Client: The target is a 4Fe-4S ferredoxin-type domain-containing protein, with this sequence: MGAYGLLIDYEFCTGCQSCEVACKEEHRIPVGQWGIHLLDDGPWECSDGKFNWNKIPVPTRLCDLCAERTAKGKQPSCVHHCLAGVMQYGPVEELARELAEKPNQVLFAPKPYRY

The starting minibinder has this sequence: GPPPPITIEIFLNERSEELFLEFLRDLRRELREQRPPGEPPPPQIIQYYPDLEPSEEEVEELAEQLREGLRAYISEEAVRRLIRRFRRMLRAAR

Modelled complex:
């Protein structure tokens, strides 16, 4: 049995915050906290003269990969509501293979206590 | 074949979360700035241990693992800076 995770294609993330809101509603997370939170990745000037400024949805300590939803065969709420479609949920082994296929992706593997 | 992903294992709680976000920004900056133009950063897998506290043995084991993974991609000076911050982050979880 393999661990599950979230693959984030942050090249195309718009920073719309739908994932943050959906997660808060699903898990009734209090004001000022997040189950998944947008990280400002920049801005900074890279050595090649280009600027890096991405928004990266980062699961926090409160993320359980939407265990209740996924046990019913549904996608995590953040994945379901991602307007840009940049989030994937699945087995880490499968996501890691996709991680190698294109740049500007990151794989998060929260380790839930109860699995 | 393609290079293996860099695996980063962290202990995440209320005390360490801000340092984790800070570390992640630093890691991503170093990986982007140190690589030749047009080359993507190496793939990253970030494994969480929520609400657990690392032993000192675990801190050193994970730091050495990360050092080995970063060595191929960034300067030794950058590796030392990142590893110092990484240890600080892990210890803050205690």
């Amino acid at each position: 049995m393999g661990a599950y995770g979230l693959l984030i294609d942050y090249e195309f993330c718009t920073g719309c915050q739908s994932c943050e809101v959906a997660c808060k509603e699903e898990h009734r997370i209090p004001v000022g906290q997040w189950g998944i939170h947008l990280l400002d990745d920049g801005p900074w000037e890279c050595s090649d003269g280009k600027f890096n400024w991405n928004k990266i949805p980062v699961p926090t300590r409160l993320c359980d990969l939407c265990a209740e939803r996924t046990a019913k065969g549904k996608q995590p709420s953040c994945v379901h509501h991602c307007l840009a479609g940049v989030m994937q949920y699945g087995p880490v082994e499968e996501l890691a293979r996709e991680l190698a296929e294109k740049p500007n992706q990151v794989l998060f593997a929260p380790k839930p206590y109860r699995y | 074949g393609p290079p293996p992903p860099i695996t980063i294992e962290i202990f995440l709680n209320e005390r360490s979360e801000e340092l984790f976000l800070e570390f992640l920004r630093d890691l991503r900056r170093e990986l982007r700035e140190q690589r030749p133009p047009g080359e993507p950063p190496p793939p990253q897998i970030i494994q969480y241990y929520p609400d657990l506290e690392p032993s000192e043995e675990e801190v050193e084991e994970l730091a050495e693992q990360l050092r080995e993974g970063l060595r191929a991609y960034i300067s030794e000076e950058a590796v030392r800076r990142l590893i110092r911050r990484f240890r600080r982050m892990l210890r803050a979880a205690r």

Consultant: Every structure and every effect on binding discussed here is a computational prediction, not a measurement.

Client: What does L52E do? The binder's L52 sits in a loop, against the target's Y113.

Consultant: Predicted binding is essentially unchanged, so the parent sequence stays. The glutamate finds no lasting partner on the target, which suggests that the leucine's contact with Y113 contributes little.

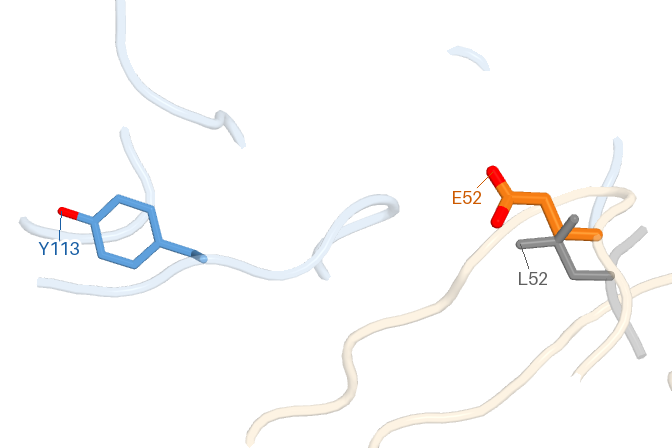
L52E beside the target's Y113, with the old side chain in gray, the new one in orange and target residues in blue. Throughout, dashed lines are the polar contacts of just the one model drawn; only those that persist from model to model count as bonds in the text.

Client: What about Y48V, in the binder's second strand? The tyrosine lies against the target's P59, F108 and P110 and hydrogen-bonds to the P59 backbone, while its own backbone pairs with the target's A109 and K111.

Consultant: This variant is a poorer predicted binder. Valine keeps only the backbone hydrogen bond to K111. It is probably too short to reach the nonpolar patch that the ring covers, and the strand pairing loosens as well.

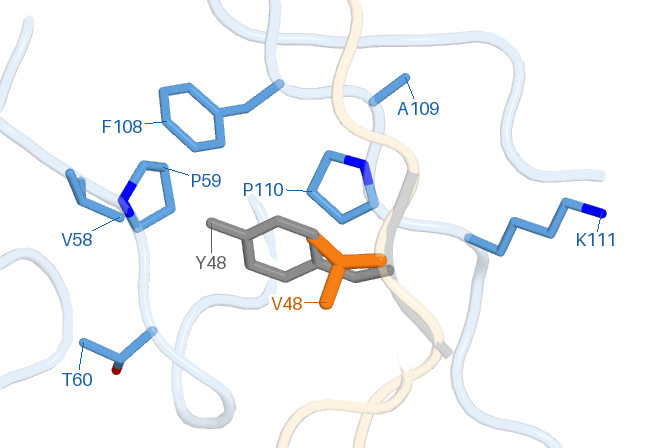
Y48V with the target's P59, F108, A109, P110 and K111.

Client: And Y48I, replacing the same tyrosine?

Consultant: Predicted affinity holds about level, and the tyrosine stays. Isoleucine also gives up the side-chain contacts, but it preserves the backbone bonds to both A109 and K111 of the target. Losing the ring therefore seems tolerable when the strand remains paired.

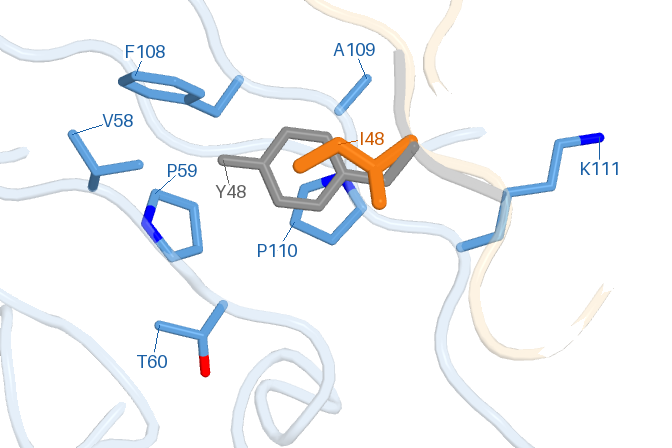
Y48I with the target's P59, F108, A109, P110 and K111.

Client: The binder's L12, in the first strand, touches the target's T60 and R61. How does L12Y fare?

Consultant: It makes no real difference to predicted binding and is not adopted. Tyrosine keeps those contacts and adds hydrogen bonds to the backbone of P59 and R61. Meanwhile the binder's E17 loses its bond to the R61 backbone, so one interaction may simply displace another.

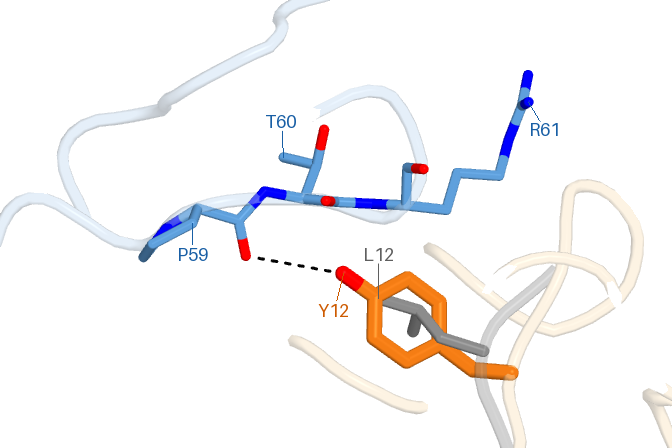
L12Y with the target's P59, T60 and R61.

Client: What happens with R25N+R29S in the first helix? R25 touches the target's L39 and hydrogen-bonds to the backbone of D40 and G42, and R29 rests on the target's W44.

Consultant: Predicted binding is weaker. S29 still meets W44, but N25 only grazes the target. Asparagine is probably too short to reach the backbone carbonyls that arginine can bond to, although the paired changes prevent a firm attribution.

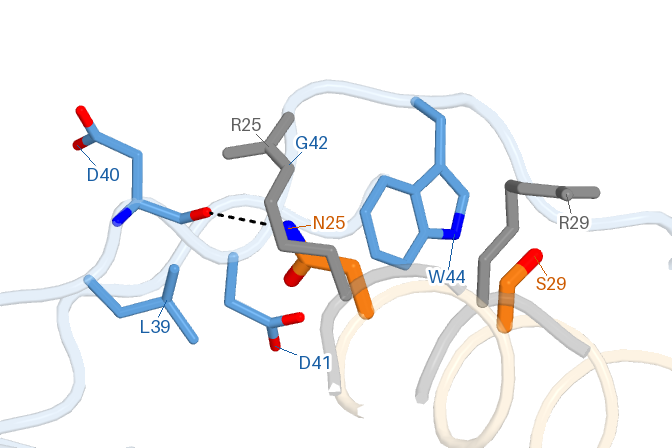
R25N+R29S with the target's L39, D40, D41, G42 and W44.

Client: In the same helix, L21 contacts the target's L39 and V58. What does L21F do?

Consultant: Predicted affinity increases, and this variant becomes the parent sequence. Phenylalanine keeps V58 and trades L39 for the target's H37 and T60. The broad ring probably covers this surface more fully than leucine does. The gain comes even though the binder's Y48 and Y49 lose contacts with the target's K111, and L52 leaves Y113.

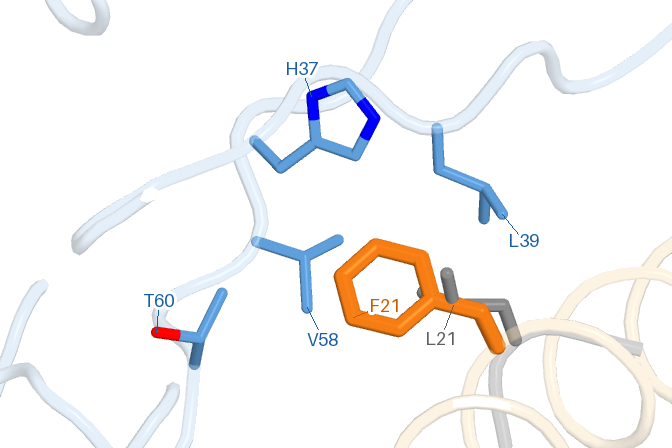
L21F with the target's H37, L39, V58 and T60.

Client: What about E14S? In the current parent sequence, this loop glutamate touches the target's R61 and forms a salt bridge with it.

Consultant: Predicted affinity decreases. Serine still touches R61, but a neutral side chain cannot form the salt bridge, which is the likely cost. Farther away, the binder's R25 also loses its hold on the target's G42 and W44.

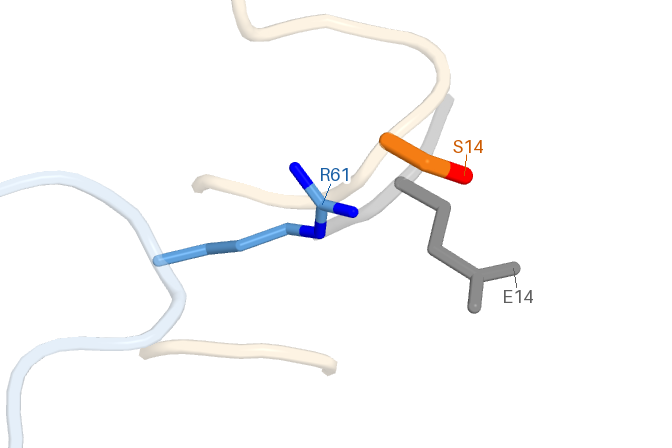
E14S next to the target's R61.

Client: How does E17Q+F20R fare, in the first helix? E17 touches the target's T60 and R61 and hydrogen-bonds to the R61 backbone, while F20 lies on the target's V58.

Consultant: The result is a poorer predicted binder. Q17 keeps T60 and the backbone bond. R20 bonds to the backbone of the target's P59 but leaves V58, and the binder's L24 loses both L39 and V58. Reduced nonpolar cover could be responsible, as could removing a negative charge and adding a positive one near R61.

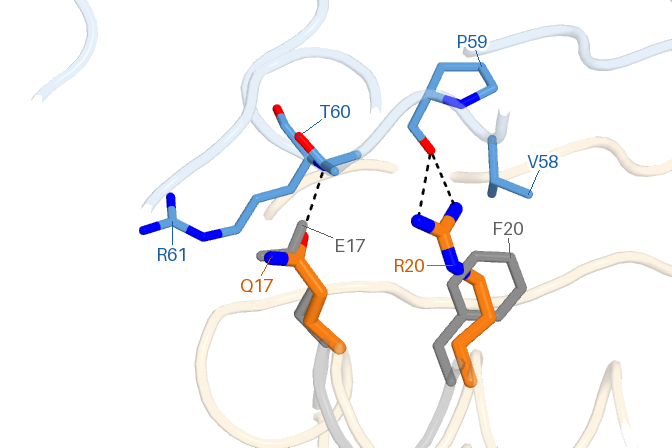
E17Q+F20R with the target's V58, P59, T60 and R61.

Client: And Y49F+P50T, where the second strand runs into a loop? Both binder residues currently touch the target's P112.

Consultant: Predicted binding is weaker with this pair. F49 stays on P112, while T50 contacts the target's R61 instead. Proline's rigidity may help shape the strand's exit, but the contacts give no clear explanation, and neither change is tested alone.

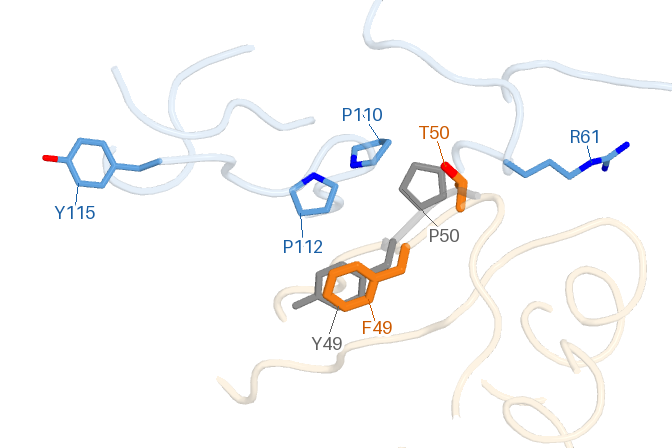
Y49F+P50T with the target's R61, P110, P112 and Y115.

Client: What does F20A+F21E do? The binder's F20 contacts the target's V58, and F21 spans H37, V58 and T60.

Consultant: Predicted affinity decreases sharply. A20 makes no steady contact. E21 hydrogen-bonds to the target's H37 and touches L39, but the binder's L24 again comes away from L39 and V58. Together the changes strip the hydrophobic cover from V58, and a polar bond to histidine seems a poor exchange for that.

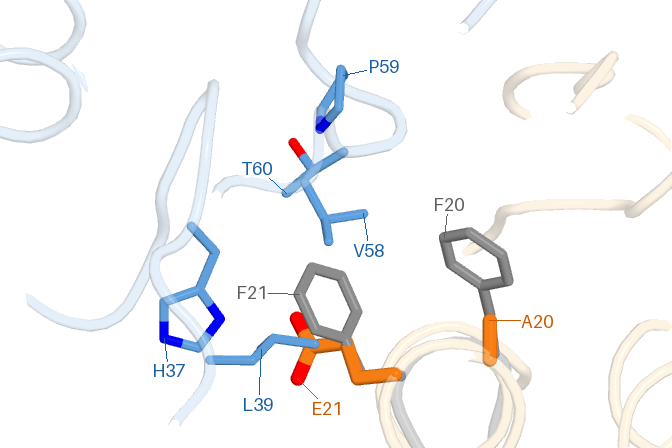
F20A+F21E with the target's H37, L39, V58, P59 and T60.

Client: How about E17D+Q44R? E17 meets the target's T60 and R61, including the R61 backbone, and Q44 in the second strand pairs through its backbone with the target's L107.

Consultant: This is a poorer predicted binder than the parent sequence. R44 keeps the pairing and adds a hydrogen bond to the target's Y10. D17 forms a salt bridge with R61 but loses T60 and the backbone bond. Aspartate's shorter reach is a plausible cause, though the arginine may also contribute.

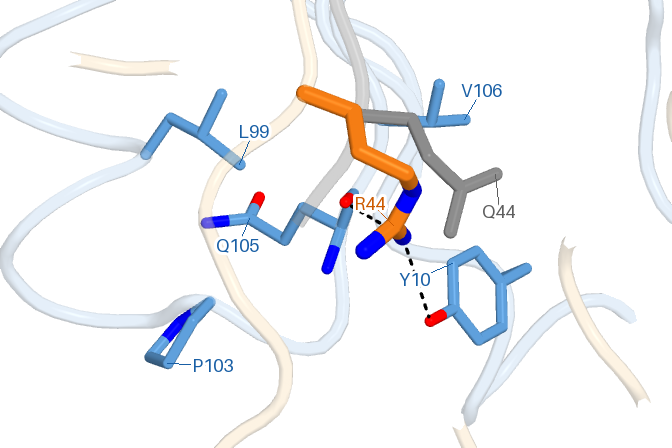
The Q44R change with the target's Y10, L99, P103, Q105 and V106.

Client: Late in the first helix, R32 touches the target's W44 and N52 and hydrogen-bonds to N52 and N54. What happens with R32S?

Consultant: Predicted binding is stronger, so S32 joins F21 in the parent sequence. Serine retains W44 and the hydrogen bond to N52, giving up N54. Nearby, the binder's E33 gains a backbone bond with the target's S47, and the binder's R35 settles against C46. The smaller side chain may let this end of the helix fit more closely.

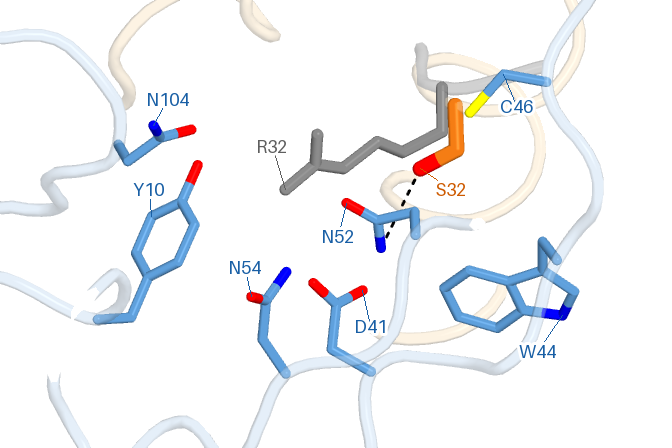
R32S with the target's W44, C46, N52 and N54.

Client: What about L24Y+Y48M? The helix residue L24 contacts the target's L39 and V58. Y48 lies against the target's P59, F108 and P110 and bonds to the backbone of P59 and A109.

Consultant: The variant is a better predicted binder, and both changes pass into the parent sequence. Y24 touches L39 but not V58. M48 loses the hydrogen bond to P59 yet keeps the nonpolar contacts and the A109 pairing. Long, flexible methionine seems able to reach a patch that valine and isoleucine miss. The contacts do not explain the gain, however, and neither change can be credited alone.

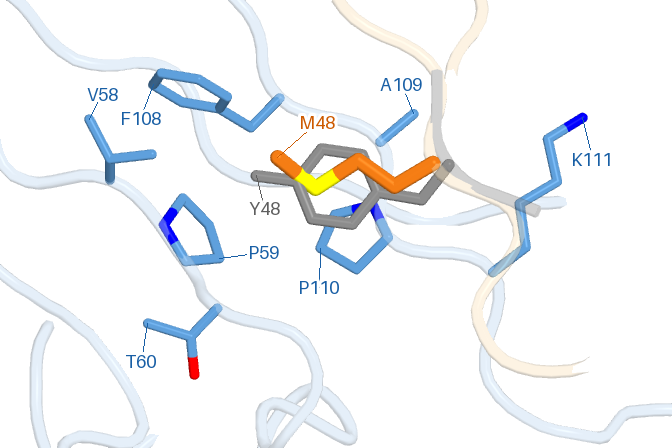
The Y48M change with the target's P59, F108, A109 and P110.

Client: The binder's F20 still sits on the target's V58. How does F20M compare?

Consultant: Predicted affinity is about the same, so phenylalanine stays. Methionine maintains the V58 contact, and the binder's Y24 now reaches V58 too. This position appears to need a sizeable hydrophobic side chain, though not necessarily an aromatic one.

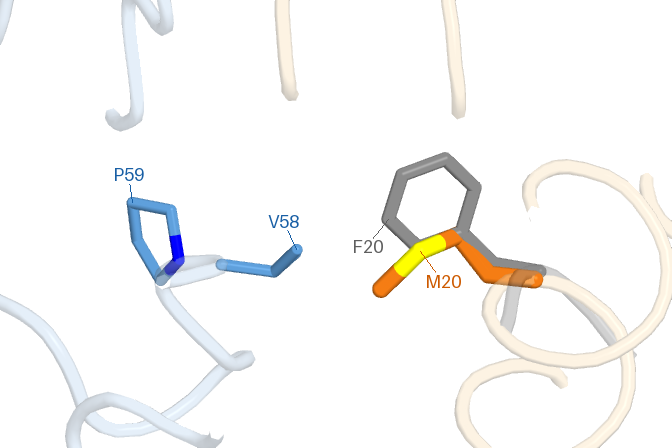
F20M with the target's V58 and P59.

Client: What does E17P do? In this parent sequence, E17 touches the target's T60 and R61, with both a salt bridge to R61 and a hydrogen bond to its backbone.

Consultant: Predicted binding is much weaker. Proline has no lasting contact with the target, and the binder's F21 slips off T60. Proline offers neither a charge nor a side-chain hydrogen bond, and it may also distort the helix that positions F20 and F21.

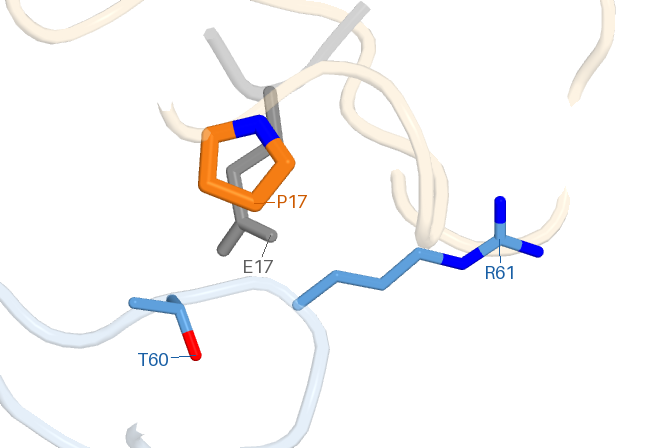
E17P with the target's T60 and R61.

Client: And R29E, which reverses the charge of the helix residue resting on the target's W44?

Consultant: Predicted binding hardly moves, and the arginine is retained. Glutamate also lies against W44, as serine does in the earlier pair. The contact seems indifferent to charge, which adds to the suspicion that R25N is the costly change in R25N+R29S.

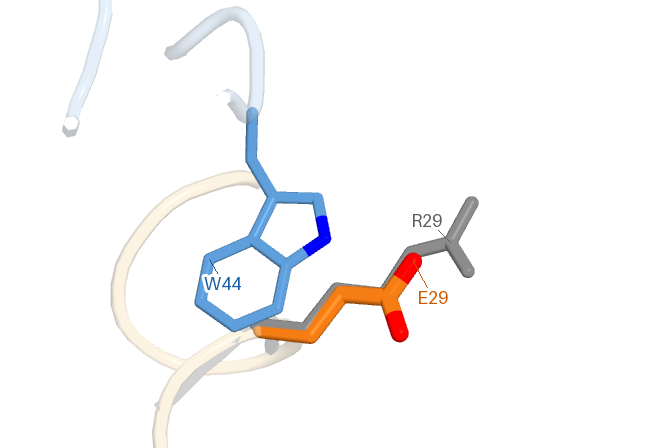
R29E beside the target's W44.

Client: How does L12M fare? The leucine still contacts the target's T60 and R61.

Consultant: It is neither a better nor a poorer predicted binder to any clear degree, so leucine stays. Methionine keeps R61 but loses T60, and the binder's F20 loses V58, apparently at little cost. Taken with L12Y, this suggests that position 12 accepts various large side chains.

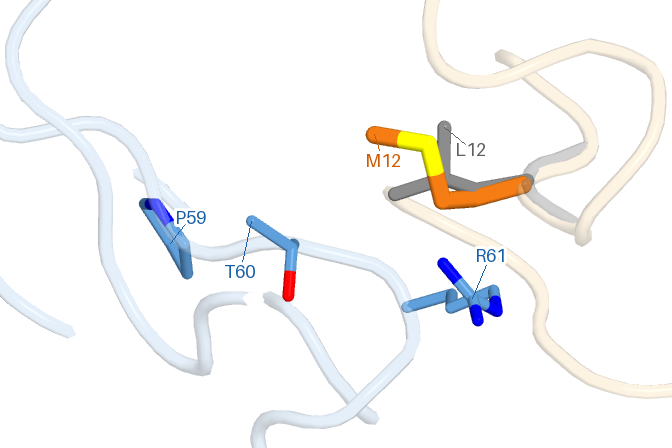
L12M with the target's P59, T60 and R61.

Client: Which design comes out best overall?

Consultant: The one carrying L21F+L24Y+R32S+Y48M. Its predicted binding is much stronger than that of the starting design, and its interface is modelled with confidence.

Its sequence is: GPPPPITIEIFLNERSEELFFEFYRDLRRELSEQRPPGEPPPPQIIQMYPDLEPSEEEVEELAEQLREGLRAYISEEAVRRLIRRFRRMLRAAR

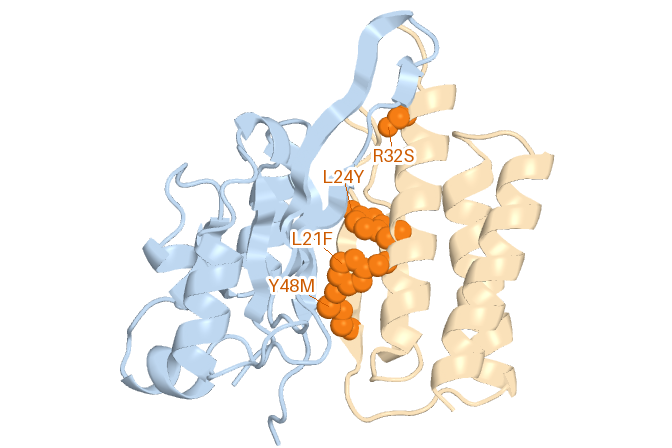
The whole final complex, with the target in pale blue, the binder in pale orange and the side chains that differ from the start as orange spheres.

Client: What does this target want from a binder?

Consultant: The predictions favor a paired strand alongside a helix with a hydrophobic face. Binder residues 44, 46 and 48 pair through their backbones with the target's L107 and A109. Position 48 does well with tyrosine or methionine reaching the target's P59, F108 and P110, and it tolerates isoleucine.

On the helix, they favor phenylalanine at 21 over the target's H37, V58 and T60, and phenylalanine or methionine at 20 beside V58. Tyrosine at 24 meets the target's L39, though its support comes only in combination with M48. Glutamates at 14 and 17 suit the target's R61, arginine at 25 reaches the backbone of D40 and G42, and a small serine at 32 suits the site by W44 and N52. Binder positions 12, 29 and 52 look more forgiving.

The predictions argue against proline at 17, serine at 14, valine at 48 and replacing the rings at 20 and 21 together with small or charged residues. Less certainly, since the evidence comes from paired changes, they also disfavor shortening R25 or E17 and replacing P50.